Interviewer: How does a helical minibinder grip a surface that mixes greasy and aromatic side chains with exposed backbone and charged groups? The target is octanoyltransferase from Pseudomonadota.

Target: MSALIVRWLGSCDYLPIWQAMRRFTAARQGDTLDELWLLEHLPVYTTGARRRVDFQRPPNAIPVIETDRGGLITYHGPGQLVAYALLDLKRLKIGVRGLVTALEQATCKLLRQYGLLAQARPEAPGVYVDGAKIAFLGLRVRQGLSYHGLSLNVDLDLSPFAAIVPCGIAGLKVTRLLDLGVGAKVHEVAVPWLACFMEQLNFSSFSVAYALPTLKEACHAHA

Starting binder: RRRDRRDRRDRRDRRALTEEDRERYQRLAEEYEEEIKEIVDAAEDQNAIRRRAKKKFPGVDDDLWAFLLLEALGEYFERKRRR

Predicted structure:
Amino acid sequence: MSALIVRWLGSCDYLPIWQAMRRFTAARQGDTLDELWLLEHLPVYTTGARRRVDFQRPPNAIPVIETDRGGLITYHGPGQLVAYALLDLKRLKIGVRGLVTALEQATCKLLRQYGLLAQARPEAPGVYVDGAKIAFLGLRVRQGLSYHGLSLNVDLDLSPFAAIVPCGIAGLKVTRLLDLGVGAKVHEVAVPWLACFMEQLNFSSFSVAYALPTLKEACHAHA
Amino acid sequence: RRRDRRDRRDRRDRRALTEEDRERYQRLAEEYEEEIKEIVDAAEDQNAIRRRAKKKFPGVDDDLWAFLLLEALGEYFERKRRR
């Protein structure tokens, strides 16, 4: 039986959230509950730690942050659901590929509820509708503990994607729920997405918190 | 390139929530504890919770509404777990 702490963080700058994920992951112990953070970021480009990325166009005053996650350059901004999965994979008895699959399938199931036929692709992680990428994954796993996660394009301005080659795939089209006829806002999408996420990973209950976890909370989890 | 008016408005007005903002949401949500219990008590399934929350909290901002809905769903799932 698995319980989950869900945090609704609202609109966030990237750096404090990234720092909080690293602190939580470094401090958590075997009985620390798993967490899912639901949020939006102010406009930001992020890259993985091992790749230098050239912009096709100037980033137009949007900050660029080099991070420790897997994957290549991507964009976050208002109107994009961000879901960070802070999970003990050993306790869940899944591997990194299992988490990637769970995130992709939760998203596909959500999209099916909106009448959209979506696919994950083995060769290019993410979720696609009619060949256009709508959800992006990037994870970091340290000693079986995950952080980072998934982003889903809801109603954001897509123009910042034009300055980059997402996932290193030239000519890759990017879409959003709004362009596919779904007028929902991020907070309306996050809730059914959470339900799909819980089903994929067999979480039976959750409690809600507003703030980022304290170091005390990370070290002294509920049993 | 034409831009969705909703996207432009949201982008222009957005700021990061502060710790004080989140504490304010916490206090506001606590004032709805009775309404949350009423929604959960009356709900036959989780979809009913979303429908009732939409009617029960029509004037709150998006972040408070999302939190109140998550509180109600969390309580709903916790009651199912305890049975």

Designer: It has to cover the nonpolar parts without stranding the polar ones. Initially, the binder's fourth helix lies across the target's W8, H187, V191, F206 and Y210, while a binder loop runs beside target residues G10 to C12. Every structure and change in binding here is computed, and none is measured.

Interviewer: What do A16R/R81Y do to that starting reference?

Designer: Predicted affinity is about unchanged. In the loop, R16 trades contact with the target's C12 for L42 and a salt bridge to D13. Y81 gives up a marginal contact at the end of helix four. Neither is kept.

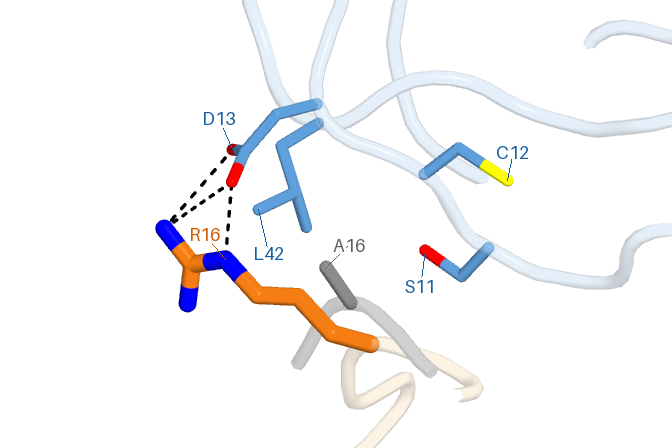
A16R near target C12, D13 and L42, with the old side chain gray, the new one orange and target residues blue. In every panel, a dashed line is a polar contact in that particular model; a bond that most other predictions lack is treated as absent in the text.

Interviewer: And A66P/L73F, both in helix four?

Designer: They come out far behind in the prediction. P66 still meets the target's W8 and adds H187, but binder D63 loses its hydrogen bond to W8. F73 shifts from target F206 to V191. Proline may distort the helix, though this pair cannot separate the causes.

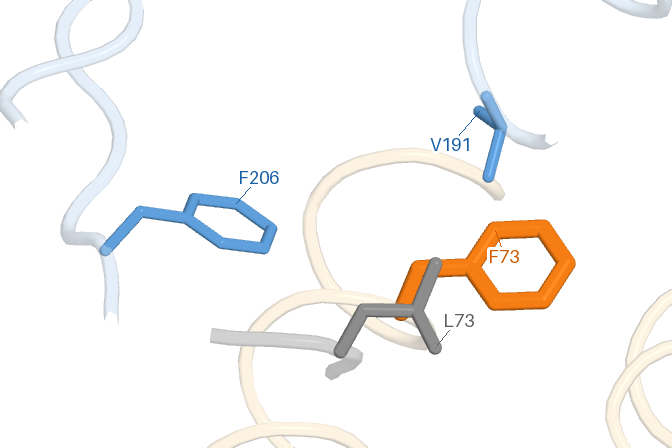
L73F with target V191 and F206.

Interviewer: What about R1G?

Designer: It is predicted to be harmless, with no gain, so the reference stays. Neither residue makes lasting contact with the target.

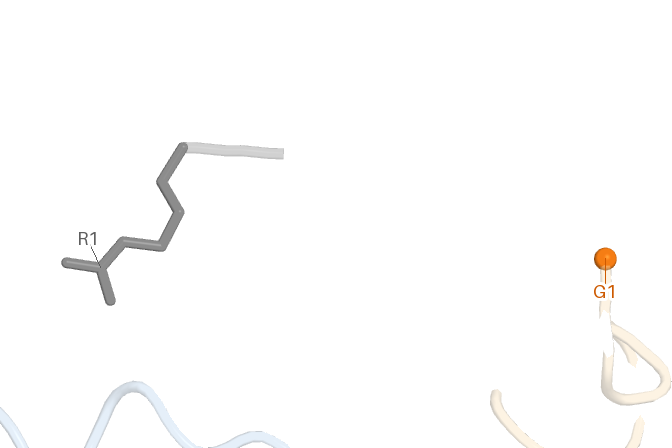
R1G, with the old binder laid onto the new pose and no target residue close enough to draw.

Interviewer: L17F/L70Q?

Designer: That variant is predicted to bind much worse and cannot be placed reliably. In the reference, L17 makes a backbone hydrogen bond with the target's S11, and L70 sits among target W8, V191, F206 and V208. A polar amide plausibly suits that greasy patch poorly.

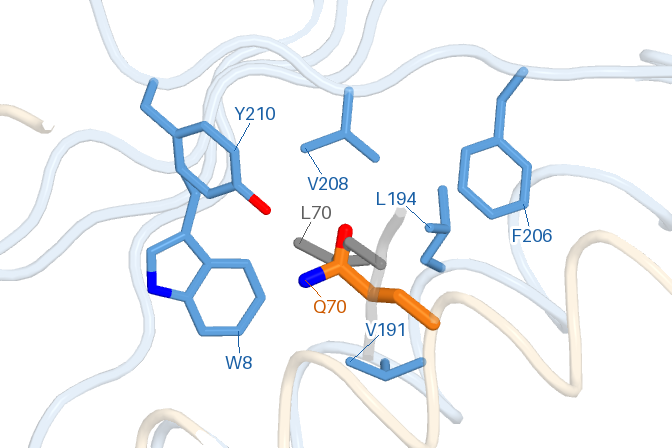
L70Q among target W8, V191, F206 and V208.

Interviewer: How does L17S/D62H fare?

Designer: Predicted affinity decreases sharply, and the binding mode is uncertain. Serine removes most of the leucine beside the target's G10, while histidine replaces an acid next to target H187. Either could matter.

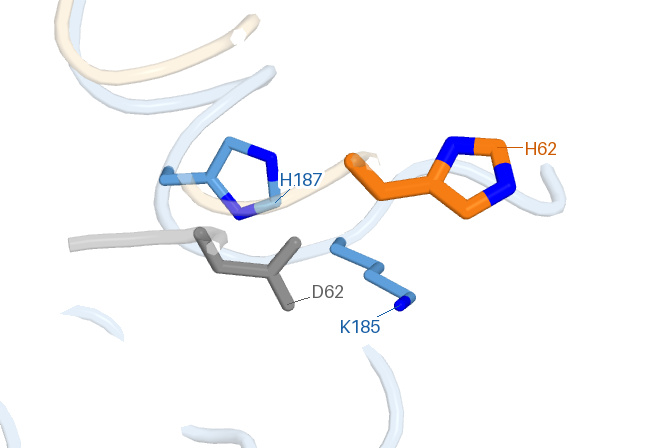
D62H near target K185 and H187, with the variant laid onto the earlier design's pose.

Interviewer: Take R6K/L70Y.

Designer: It scores far below the reference in the prediction, without a trustworthy pose. Lysine retains the charge with which R6 pairs with the target's D155. Tyrosine adds bulk and a hydroxyl to the greasy patch, making it the likelier suspect, though it isn't tested alone.

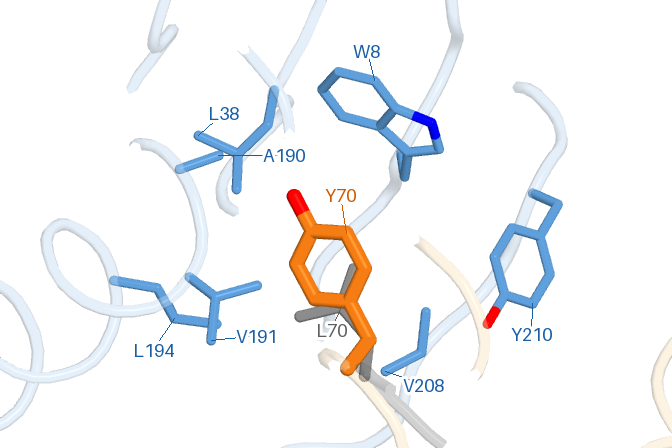
L70Y among target W8, V191, L194 and V208.

Interviewer: What happens with A16W/L64M?

Designer: The design is predicted to bind worse. W16 reaches a broad area, including the target's W8, L38 and H187, and hydrogen-bonds to E40. But the binder shifts, and its L17 loses target G10 and S11. M64 drops a faint contact with Y210. The large ring may fit only by displacing the loop.

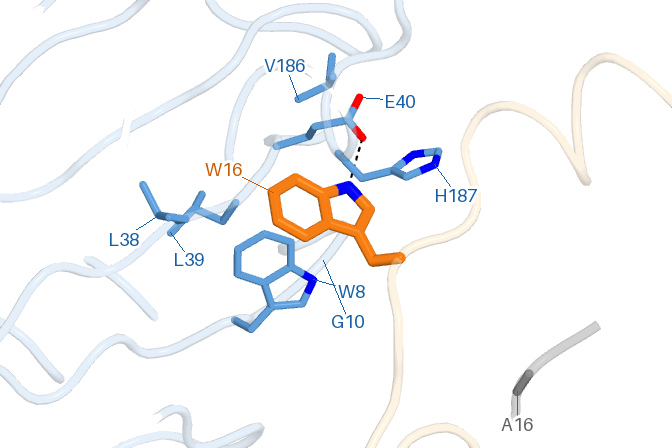
A16W near target W8, L38, E40 and H187, with the old binder laid onto the new pose.

Interviewer: Q26N/A66S?

Designer: The pair is predicted to be very harmful, leaving no dependable pose. Q26, in helix two, only grazes the target's Y210, whereas A66 rests against W8. Serine may be too polar beside that ring, but its effect isn't isolated.

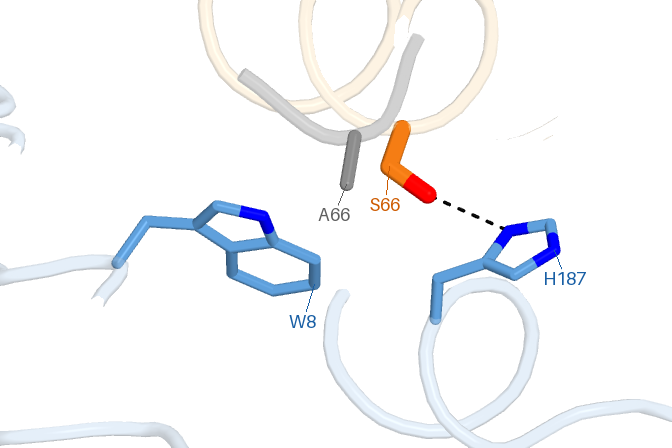
A66S beside target W8 and H187.

Interviewer: And L73F by itself?

Designer: It comes out behind in the prediction. The ring again leaves the target's F206 for V191, and binder D63 loses its bond to W8, despite new hydrogen bonds elsewhere. Leucine seems the better fit. The drop is smaller than with A66P/L73F, suggesting that proline adds its own cost.

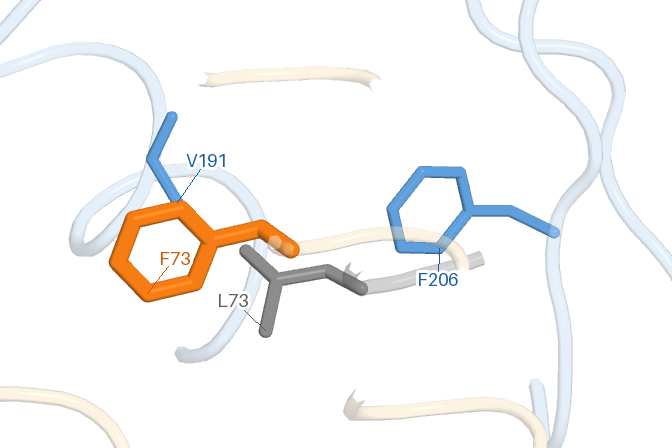
L73F alone, with target V191 and F206.

Interviewer: What of F67S/R81H?

Designer: Predicted affinity decreases greatly. Binder F67 spans the target's V208, A209 and Y210, while serine keeps only Y210, with a backbone hydrogen bond. H81 touches target S204, and binder L17 loses its bond to S11. Lost nonpolar coverage is a plausible cause.

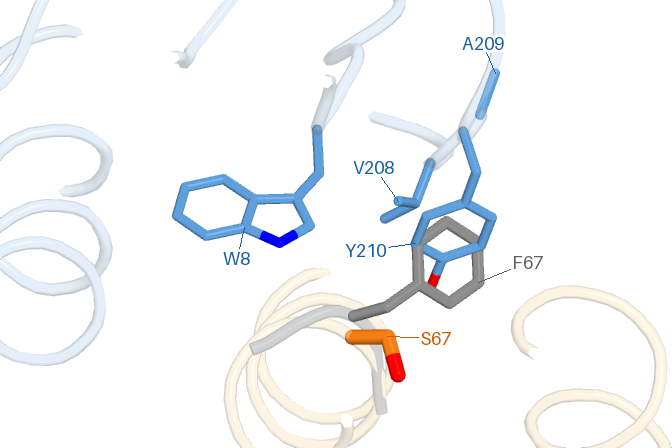
F67S with target W8, V208, A209 and Y210.

Interviewer: A16P?

Designer: This is predicted to bind better and becomes the reference. Proline retains the target's C12 and adds D13 and L42. Arginine also reached those two without a gain, so contacts alone don't explain it. Proline may steady the loop while avoiding tryptophan's bulk.

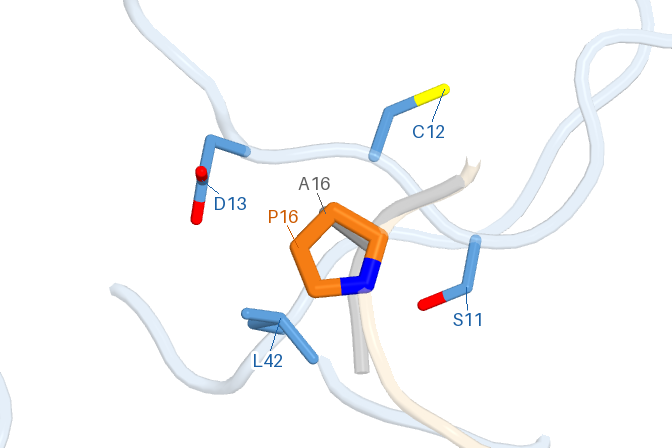
A16P beside target C12, D13 and L42.

Interviewer: With P16 in place, how about L17N/L73F?

Designer: It falls far behind in the prediction. The binder shifts, N17 leaves the target's G10 and S11 for A211, and P16 loses C12 and D13. F73 keeps the contacts leucine now has, target V191 and F206. The displaced loop may compound phenylalanine's earlier cost.

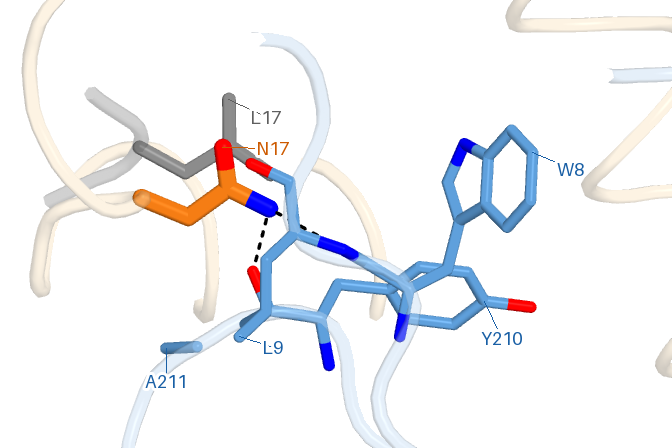
L17N near target L9, Y210 and A211, with the old binder laid onto the new pose.

Interviewer: W65F/F77K, in helix four?

Designer: Predicted affinity increases, and both are carried forward. F65 holds the target's H187 with a smaller ring. K77 keeps target M198 and F206 and adds A195, probably using its hydrocarbon stem. Binder K54 also gains a salt bridge to target E188. The credit belongs to the pair.

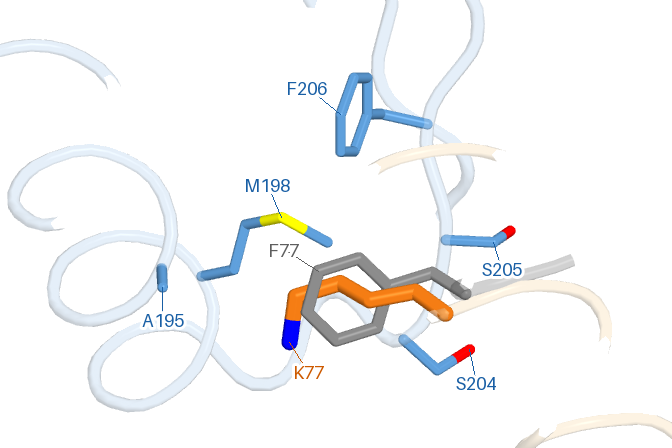
F77K near target A195, M198 and F206.

Interviewer: R22H/E71D?

Designer: That scores far below the new reference in the prediction. In helix two, H22 keeps the target's L9, Y210 and A211, moving its hydrogen bond from L9's backbone to Y210's. In helix four, E71 touched target V208 and hydrogen-bonded to Y210. Aspartate hardly reaches either, so its shortness may be the problem.

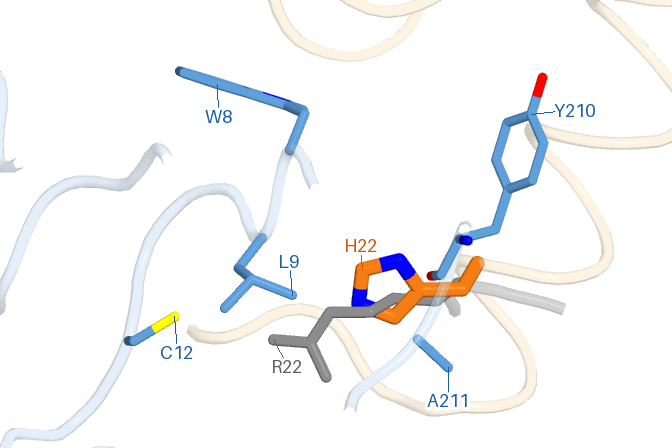
R22H with target L9, Y210 and A211.

Interviewer: What follows from A66V/F67S?

Designer: They are predicted to be highly harmful, and the pose is unresolved. Both original residues touch the target's W8. Branched valine may crowd it, while serine removes a ring that also covers Y210.

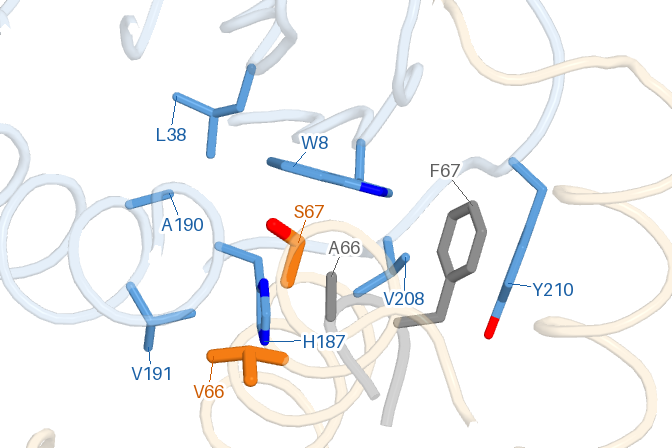
A66V/F67S near target W8, H187 and Y210, with the variant laid onto the earlier design's pose.

Interviewer: And R11I/K54Y?

Designer: The variant is predicted to bind far worse. R11, in helix one, touches the target's P78 and G79 and forms a salt bridge and hydrogen bond with D155. Isoleucine keeps none of this. In helix three, Y54 reduces a salt bridge with target E188 to a hydrogen bond. Losing those charge pairs probably matters.

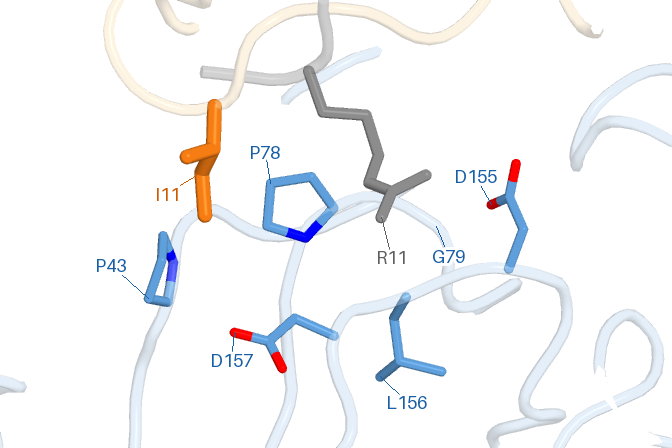
R11I near target P78, G79 and D155.

Interviewer: R14A?

Designer: Predicted binding is essentially level, so R14 stays. Alanine loses the loop's salt bridge to the target's E40 and only brushes S11. That charge pair appears dispensable.

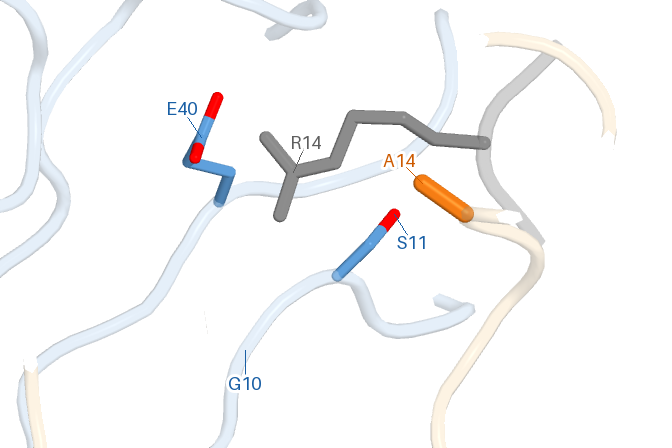
R14A near target S11 and E40.

Interviewer: R22F/F65M?

Designer: This comes out ahead in the prediction and becomes the reference. F22 gives up the hydrogen bond to the target's L9 but still covers L9, Y210 and A211, a surface that plausibly suits a nonpolar ring. M65 retains target H187. Binder F67 regains target V208, although binder L17 loses its bond to S11. Neither mutation is isolated.

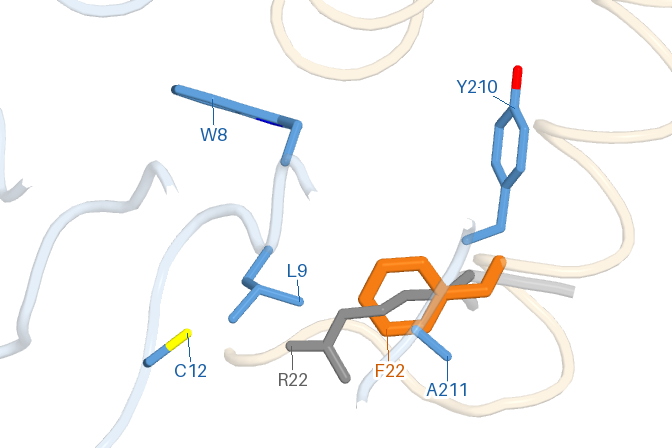
R22F with target L9, Y210 and A211.

Interviewer: Which design is best overall?

Designer: That one, carrying A16P/R22F/W65M/F77K relative to the start. It is predicted to bind far better than the starting binder, with a confidently modelled interface.

Final binder: RRRDRRDRRDRRDRRPLTEEDFERYQRLAEEYEEEIKEIVDAAEDQNAIRRRAKKKFPGVDDDLMAFLLLEALGEYKERKRRR

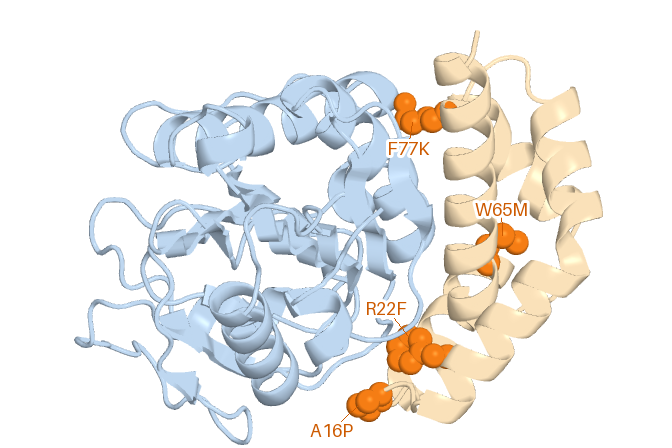
The final complex, with the target pale blue, the binder pale orange and side chains differing from the start as orange spheres.

Interviewer: So what does this target want from a binder?

Designer: The predictions favor a closely fitted nonpolar face on helix four: small A66 against the target's W8, aromatic F67 over W8, V208 and Y210, and leucines at 70 and 73 around V191. They also favor proline at binder position 16 and, as members of pairs, F22 beside target Y210, M65 beside H187 and K77 beside M198.

Around that face, they support keeping the binder's L17, its R11 and K54 opposite the target's D155 and E188, and an E71 long enough to reach Y210. They argue against phenylalanine at 73 and, less directly because those mutations came in pairs, against a bulky ring at 16, polar residues at 67 or 70, and replacing the alanine at 66.